Substitutions in an antibody Fv against a DUF503 protein

The target is a DUF503 domain-containing protein from Planctomycetota: MLKVGILQLHIEIPWAESLKDKRSVIKSIKDKTRRRFNVSISEFDNLDVPNGASLAIVMAGTDAKYILGALDKFRETMREWPEANLIDHQVEIL

The starting antibody Fv is: VH: QVQLQQSGPRLVRPSQTLSLTCAISGDSIDSSGTSWSWIRQSPSRGLEWLGRTFSAVFWLDDYAVSVKSRITVNPDTSRNQFTLQLNSVTPEDTALYYCARGERSRSSATYTFDYWGQGTLVTVSS VL: QSALTQPASVSGSPGQSITISCTGTSSDVGKKGFVSWYQQHPDKAPKVLLYEVSKRASGVSSRFSGSKSGNTASLTISGLQAEDQADYHCSSIRGPSGWVFGGGTKLTVL

Predicted structure:
Amino acid sequence: MLKVGILQLHIEIPWAESLKDKRSVIKSIKDKTRRRFNVSISEFDNLDVPNGASLAIVMAGTDAKYILGALDKFRETMREWPEANLIDHQVEIL
Amino acid sequence: QVQLQQSGPRLVRPSQTLSLTCAISGDSIDSSGTSWSWIRQSPSRGLEWLGRTFSAVFWLDDYAVSVKSRITVNPDTSRNQFTLQLNSVTPEDTALYYCARGERSRSSATYTFDYWGQGTLVTVSS
Amino acid sequence: QSALTQPASVSGSPGQSITISCTGTSSDVGKKGFVSWYQQHPDKAPKVLLYEVSKRASGVSSRFSGSKSGNTASLTISGLQAEDQADYHCSSIRGPSGWVFGGGTKLTVL
Repeated sequence: MLKVGILQLHIEIPWAESLKDKRSVIKSIKDKTRRRFNVSISEFDNLDVPNGASLAIVMAGTDAKYILGALDKFRETMREWPEANLIDHQVEIL
Repeated sequence: QVQLQQSGPRLVRPSQTLSLTCAISGDSIDSSGTSWSWIRQSPSRGLEWLGRTFSAVFWLDDYAVSVKSRITVNPDTSRNQFTLQLNSVTPEDTALYYCARGERSRSSATYTFDYWGQGTLVTVSS
Repeated sequence: QSALTQPASVSGSPGQSITISCTGTSSDVGKKGFVSWYQQHPDKAPKVLLYEVSKRASGVSSRFSGSKSGNTASLTISGLQAEDQADYHCSSIRGPSGWVFGGGTKLTVL
């Protein structure tokens, strides 16, 4: 049976004053994520806000426990991210 | 009290690899909110940040553009230390090398270098 | 790779105040909370004095203060003492690319 995990992350970048500043941080997050996790990652909201971002992390599979474990591990990575603060998250399995 | 103790050879031949070690006491290399950097100093270029490693479930790294193709910073949790490897050195790499701890600020999401090693002068010459 | 401009030297007499400038860009010094200052005595490692522009590191005398206007940060040392004779470096963050430092300022106490 197809399972789809969706993790929404809301981050702040307290020092960012332009979209260029934000894009630098988001690019680093995306690049490091793609090297470590088999997920799709994109910014889905607050695109015009320079000091904050809303990220969607999506994983498809057949094992809900595995998907939740992987998304939880990614969320834990973001808690320690050097240039951004994790503010909130939401997770669901479809 | 946190202390960073450096070791490694002081003379390296051109084209070889510069390797330095930074041993940590009074803190754990994987402690939350920290990162571990190499910074060098020369009369012509002053202080120059080279790269870092940090723990965020995985060990991740960032390197300065000027050395990115030649540098590796490796953590070793079992020995509570981290290393610098700089490949293909030239006399331009002659400098005083420091290791440093970065301490994270939640309010600004930035790091400050609050503890430094004693420095290792590395000469690159034939 | 220094991108921040500091005067090469400054001098002052004991008891006076001096200011060391650090000029960068809107991408580094101009950002909120990005500036740090380090003191370095001869043959010693740098020691952090200030971070986030004006916050003093633990154990640093209140004689050291920091400020910023636009793309220029300033370190002010009041009540100069002989032991303040050292090199002073500013630094700023450049995101995942790391840090940029000033060229350093040699302070001479006359």

In the starting complex, heavy CDR-H2 lies against helical target residues including Lys32, Arg36, Thr77 and Glu80. CDR-H3 meets the target's Trp81 to Ala84 loop and the strand beginning at Asn85, while the light chain reaches target Trp15 and Asp21. Structures and binding effects alike are computed, not measured.

Numbering is sequential along each chain and follows no antibody scheme. Antibody residues are marked heavy or light, and unmarked residues are the target's. Each mutant is compared with the parent sequence, meaning the best design so far.

The heavy arginine 104 to glutamate mutant, set against the parent sequence, is a far weaker predicted binder. The arginine packs against Pro82 and hydrogen-bonds to Asn85 and the backbones of Trp81, Pro82 and Ala84. The mutant cannot be placed reliably, but a carboxylate cannot donate hydrogen bonds to backbone carbonyls and probably repels them.

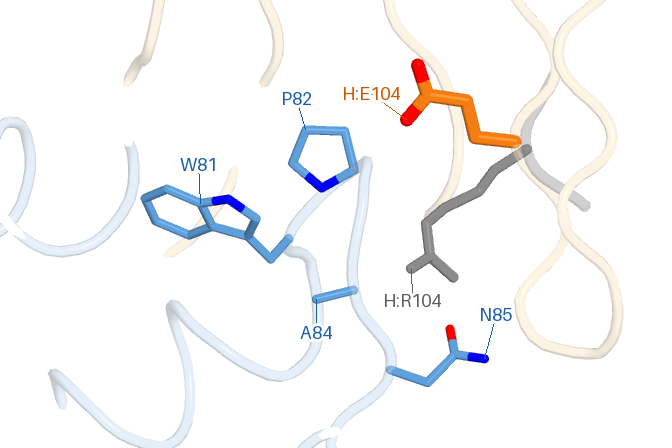
Heavy arginine 104 (gray) to glutamate (orange) is overlaid on the parent's pose, with target Trp81, Pro82, Ala84 and Asn85 in blue. Here and below, any dashes link polar atoms that lie close in one sampled model; the text goes by what most predictions agree on, which may be fewer bonds.

For heavy arginine 104 to serine, the computed verdict is strongly detrimental. Again no dependable structure emerges. Serine can donate a hydrogen bond, but it is presumably too short to reach the backbone that arginine holds.

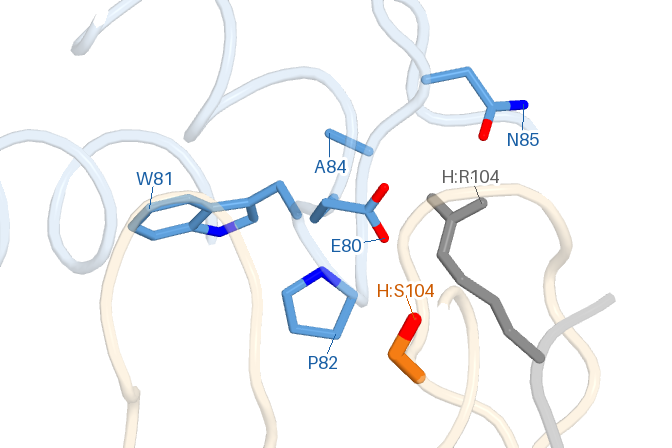
Heavy arginine 104 to serine is overlaid on the parent's pose beside target Trp81, Pro82, Ala84 and Asn85.

Heavy serine 107 to arginine seems to hurt predicted binding badly. This CDR-H3 serine only grazes Pro14, and the mutant's placement is uncertain, so the contacts do not explain the loss. There may be too little room for a long, charged side chain.

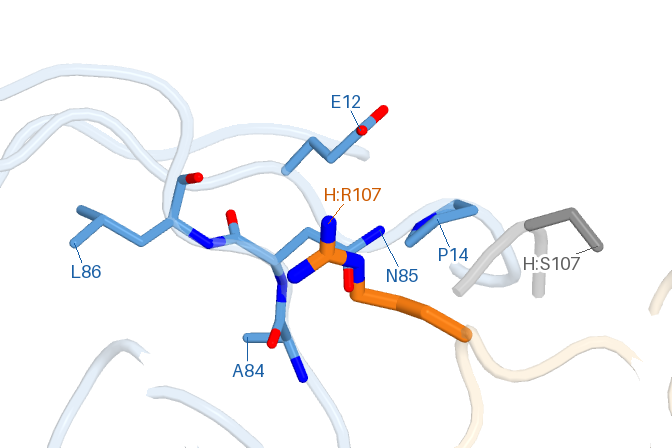
Heavy serine 107 to arginine is overlaid on the parent's pose near target Glu12, Pro14 and Asn85.

When heavy arginine 104 to leucine is introduced, modelled binding is weakened. Leucine still rests on Pro82 but makes none of arginine's hydrogen bonds. Heavy Arg106 picks up the Trp81 backbone, while heavy Arg52 loses its packing against Pro82. Nonpolar contact apparently cannot replace a long hydrogen-bond donor.

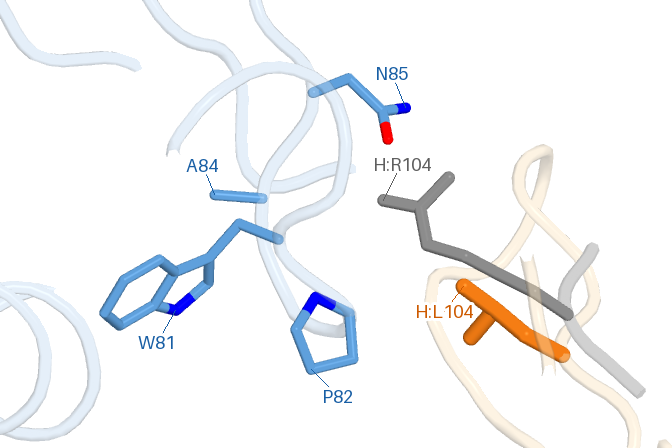
Heavy arginine 104 to leucine is shown with target Trp81, Pro82, Ala84 and Asn85.

There is reason to expect that light tryptophan 99 to tyrosine makes binding stronger. This CDR-L3 tryptophan has no consistent target contact, whereas tyrosine hydrogen-bonds to Glu83, a natural partner for its hydroxyl. Elsewhere, heavy Gly33 gains a backbone hydrogen bond to Glu80 and heavy Val57 and Phe58 settle against Thr77, though heavy Arg104 lets go of Pro82. The benefit may come from both the new bond and the altered fit. This mutant becomes the parent sequence.

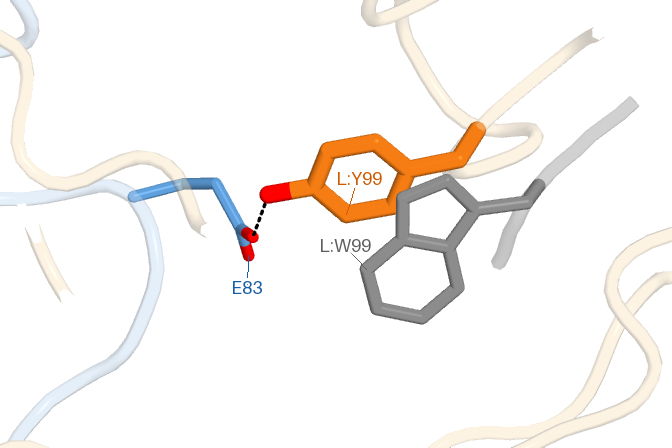
Light tryptophan 99 to tyrosine is shown with target Glu83.

The light lysine 31 to arginine mutant is a weaker predicted binder than its parent. In CDR-L1, either residue forms a salt bridge with Asp21 and lies against Trp15, but only lysine also packs against Glu17. Heavy Val57 and Phe58 lose Thr77 as well. With charge conserved, arginine's broader tip is a plausible cause.

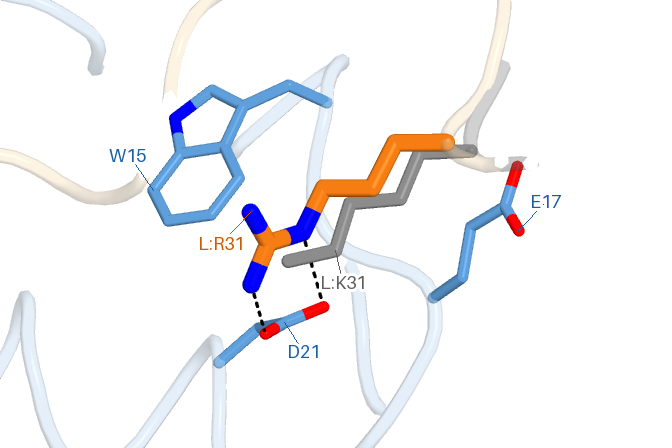
Light lysine 31 to arginine is shown with target Trp15, Glu17 and Asp21.

For heavy phenylalanine 54 to histidine, the computed verdict is detrimental. This CDR-H2 phenylalanine packs against Pro82, while histidine merely brushes Pro82 and Glu80. Nearby heavy Ala56 and Val57 lose helix contacts, although CDR-H3 gains contacts of its own. Aromatic faces pair well with proline, and the smaller, more polar ring probably covers it less well.

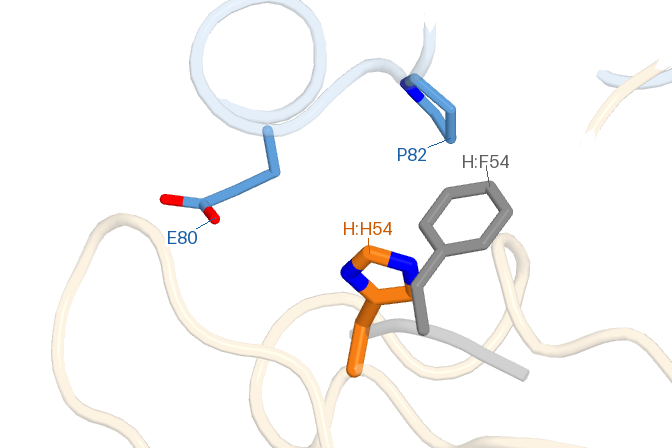
Heavy phenylalanine 54 to histidine is shown with target Glu80 and Pro82.

Heavy arginine 52 to lysine seems to hurt predicted binding. Lysine preserves this CDR-H2 position's packing against Pro82 and its salt bridge with Glu83. However, heavy Asp62 now sits near the like-charged Glu83, and the backbone hydrogen bond between heavy Ala109 and Glu83 disappears. Arginine may be better at organizing this acidic neighborhood.

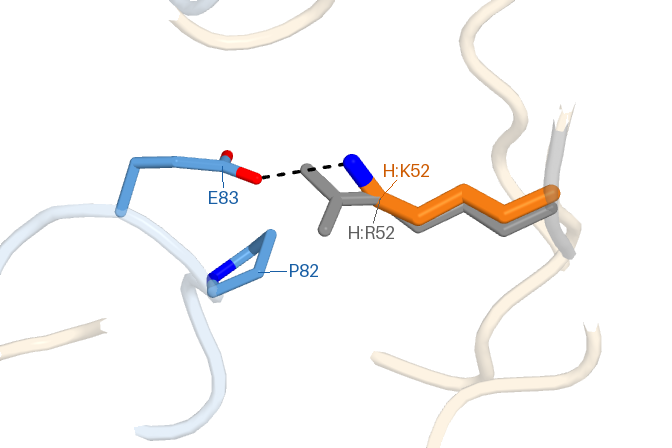
Heavy arginine 52 to lysine is shown with target Pro82 and Glu83.

When heavy tyrosine 111 to arginine is introduced, modelled binding is greatly weakened. This CDR-H3 tyrosine lies against Pro82 and Glu83, and the mutant yields no trustworthy complex. A positive charge near Glu83 may look attractive, but the ring's packing probably matters more.

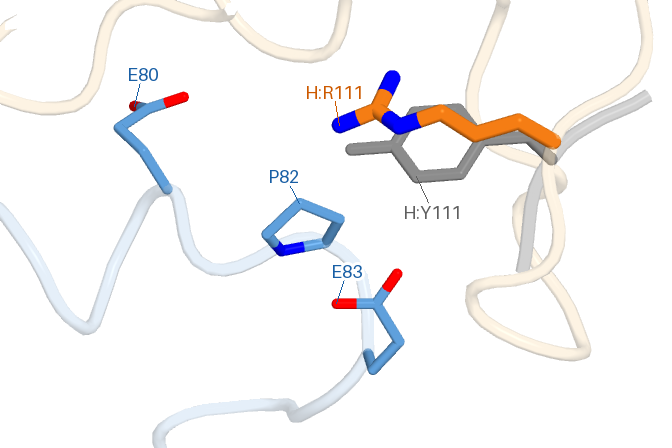
Heavy tyrosine 111 to arginine is overlaid on the parent's pose beside target Glu80, Pro82 and Glu83.

Light tyrosine 99 to arginine is expected to make binding neither stronger nor weaker. The hydrogen bond to Glu83 goes, arginine finds no lasting partner, and light Lys31 loses its packing. The contacts do not readily explain the tie, though longer-range attraction to Glu83 might compensate. The parent sequence keeps tyrosine.

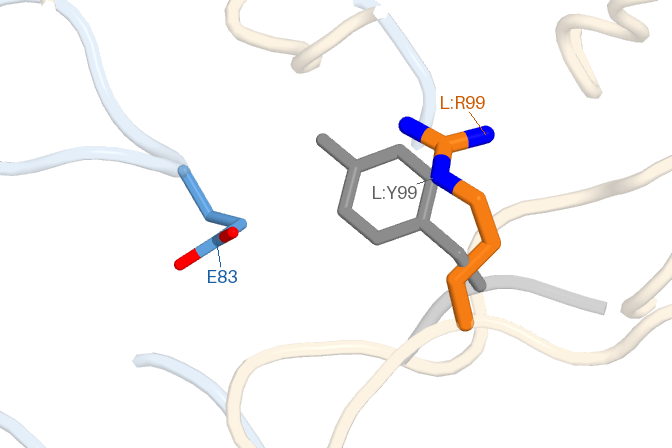
Light tyrosine 99 to arginine is shown with target Glu83.

The light tyrosine 99 to asparagine mutant, set against the parent sequence, is a weaker predicted binder. Asparagine also loses the bond to Glu83, probably for lack of reach, and has no charge to offer instead. Heavy Val57 and Phe58 also leave Thr77. That packing is present with tyrosine or arginine here and absent with tryptophan or asparagine, so it may help explain their order.

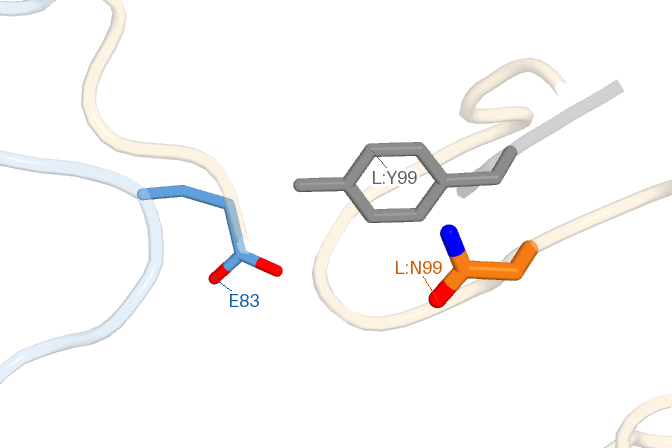
Light tyrosine 99 to asparagine is shown with target Glu83.

For light lysine 32 to leucine, the computed verdict is beneficial. This CDR-L1 lysine packs against Glu17 and hydrogen-bonds to it through its own backbone, while leucine makes no persistent target contact. The gains lie elsewhere: light Asp28 forms a salt bridge with Lys20, light Pro96 meets Ser28, and heavy Ala56 meets Glu80. The effect is probably indirect, perhaps through a resettling of the loop. Leucine joins light Tyr99 in the parent sequence.

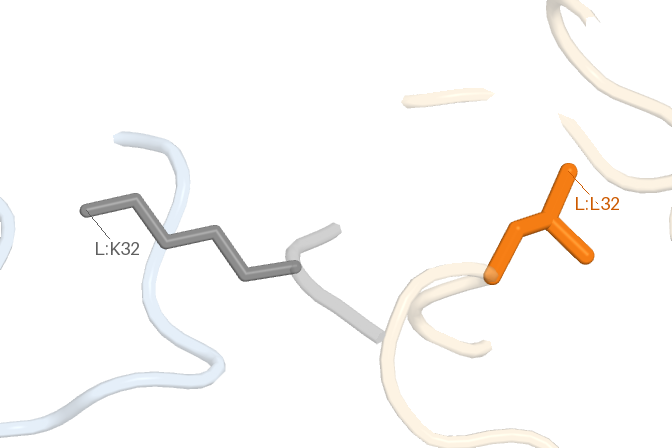
Light lysine 32 to leucine is shown with the earlier antibody overlaid on the new pose and no target residue near enough to draw.

Heavy arginine 104 to lysine seems to help predicted binding. In this parent, arginine hydrogen-bonds only to the backbones of Trp81 and Ala84. Lysine keeps those bonds and adds Asn85. Heavy Ala56 gains a backbone hydrogen bond to Thr77, although heavy Phe58 leaves Thr77 and heavy Ser107 loses its backbone bond to Asn85. Taken with glutamate, serine and leucine, this suggests that the position needs a long, positive donor, with lysine's compact tip fitting better. The substitution is carried forward.

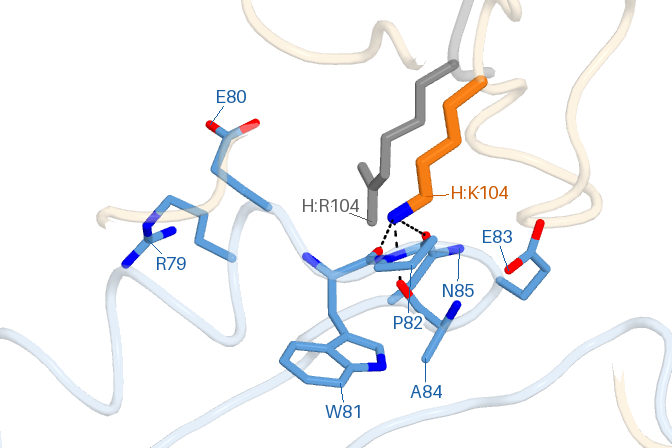
Heavy arginine 104 to lysine is shown with target Arg79 through Asn85.

When heavy serine 107 to threonine is introduced, modelled binding is left essentially unchanged. Serine skims Pro14, and threonine skims both Pro14 and Asn85. An extra methyl group appears to fit where arginine does not, but brings no advantage, so serine stays.

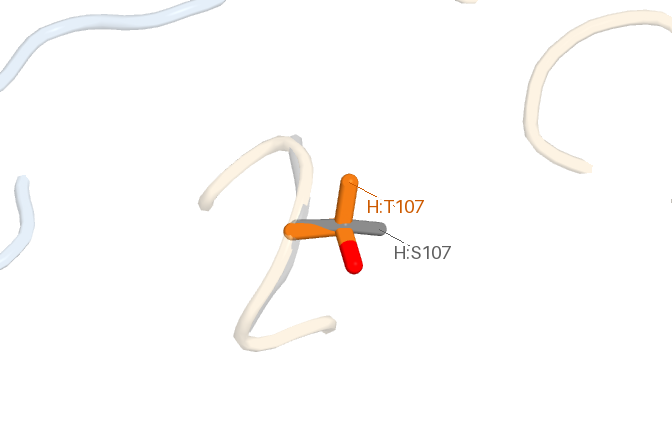
Heavy serine 107 to threonine is shown with no target residue near enough to draw.

There is reason to expect that heavy arginine 106 to glutamine leaves binding about the same. Glutamine gives up packing against Asn85 and a hydrogen bond to the Leu86 backbone, but keeps the bond from its own backbone to Asn85. The side chain at this CDR-H3 position apparently contributes little. Arginine is retained.

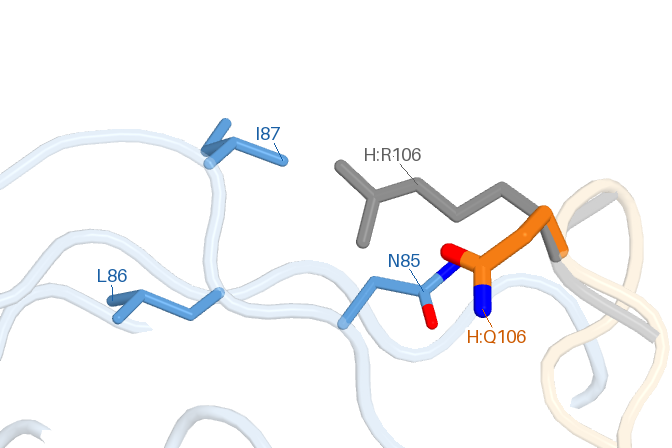
Heavy arginine 106 to glutamine is shown with target Asn85, Leu86 and Ile87.

The best design overall combines light Tyr99, light Leu32 and heavy Lys104, and is predicted to bind far better than the start: VH: QVQLQQSGPRLVRPSQTLSLTCAISGDSIDSSGTSWSWIRQSPSRGLEWLGRTFSAVFWLDDYAVSVKSRITVNPDTSRNQFTLQLNSVTPEDTALYYCARGEKSRSSATYTFDYWGQGTLVTVSS VL: QSALTQPASVSGSPGQSITISCTGTSSDVGKLGFVSWYQQHPDKAPKVLLYEVSKRASGVSSRFSGSKSGNTASLTISGLQAEDQADYHCSSIRGPSGYVFGGGTKLTVL

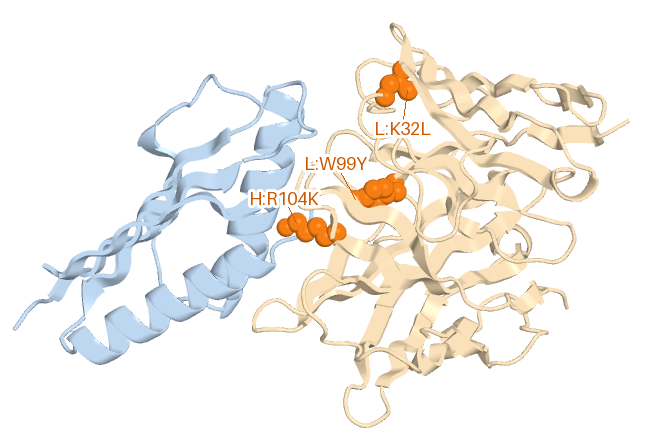
The final complex shows the target in pale blue and the antibody in pale orange, with side chains that differ from the start as orange spheres.

The predictions favor a binder that surrounds the target's Trp81 to Asn85 segment. Its backbone calls for a long, positive donor at heavy 104, preferably lysine. Pro82 is best covered by the aromatic rings of heavy Phe54 and Tyr111. Glu83 favors arginine at heavy 52 and tyrosine at light 99, where arginine does about as well. Around this center, the preferred design keeps CDR-H2 against the helices, lysine at light 31 facing Asp21, and leucine rather than lysine at light 32.

The predictions tolerate glutamine at heavy 106 and threonine at heavy 107. They argue against acidic, short or nonpolar residues at heavy 104, arginine at heavy 107 or 111, histidine at heavy 54, and tryptophan or asparagine at light 99. They also warn against treating lysine and arginine as interchangeable, since heavy 52 prefers arginine while heavy 104 and light 31 prefer lysine.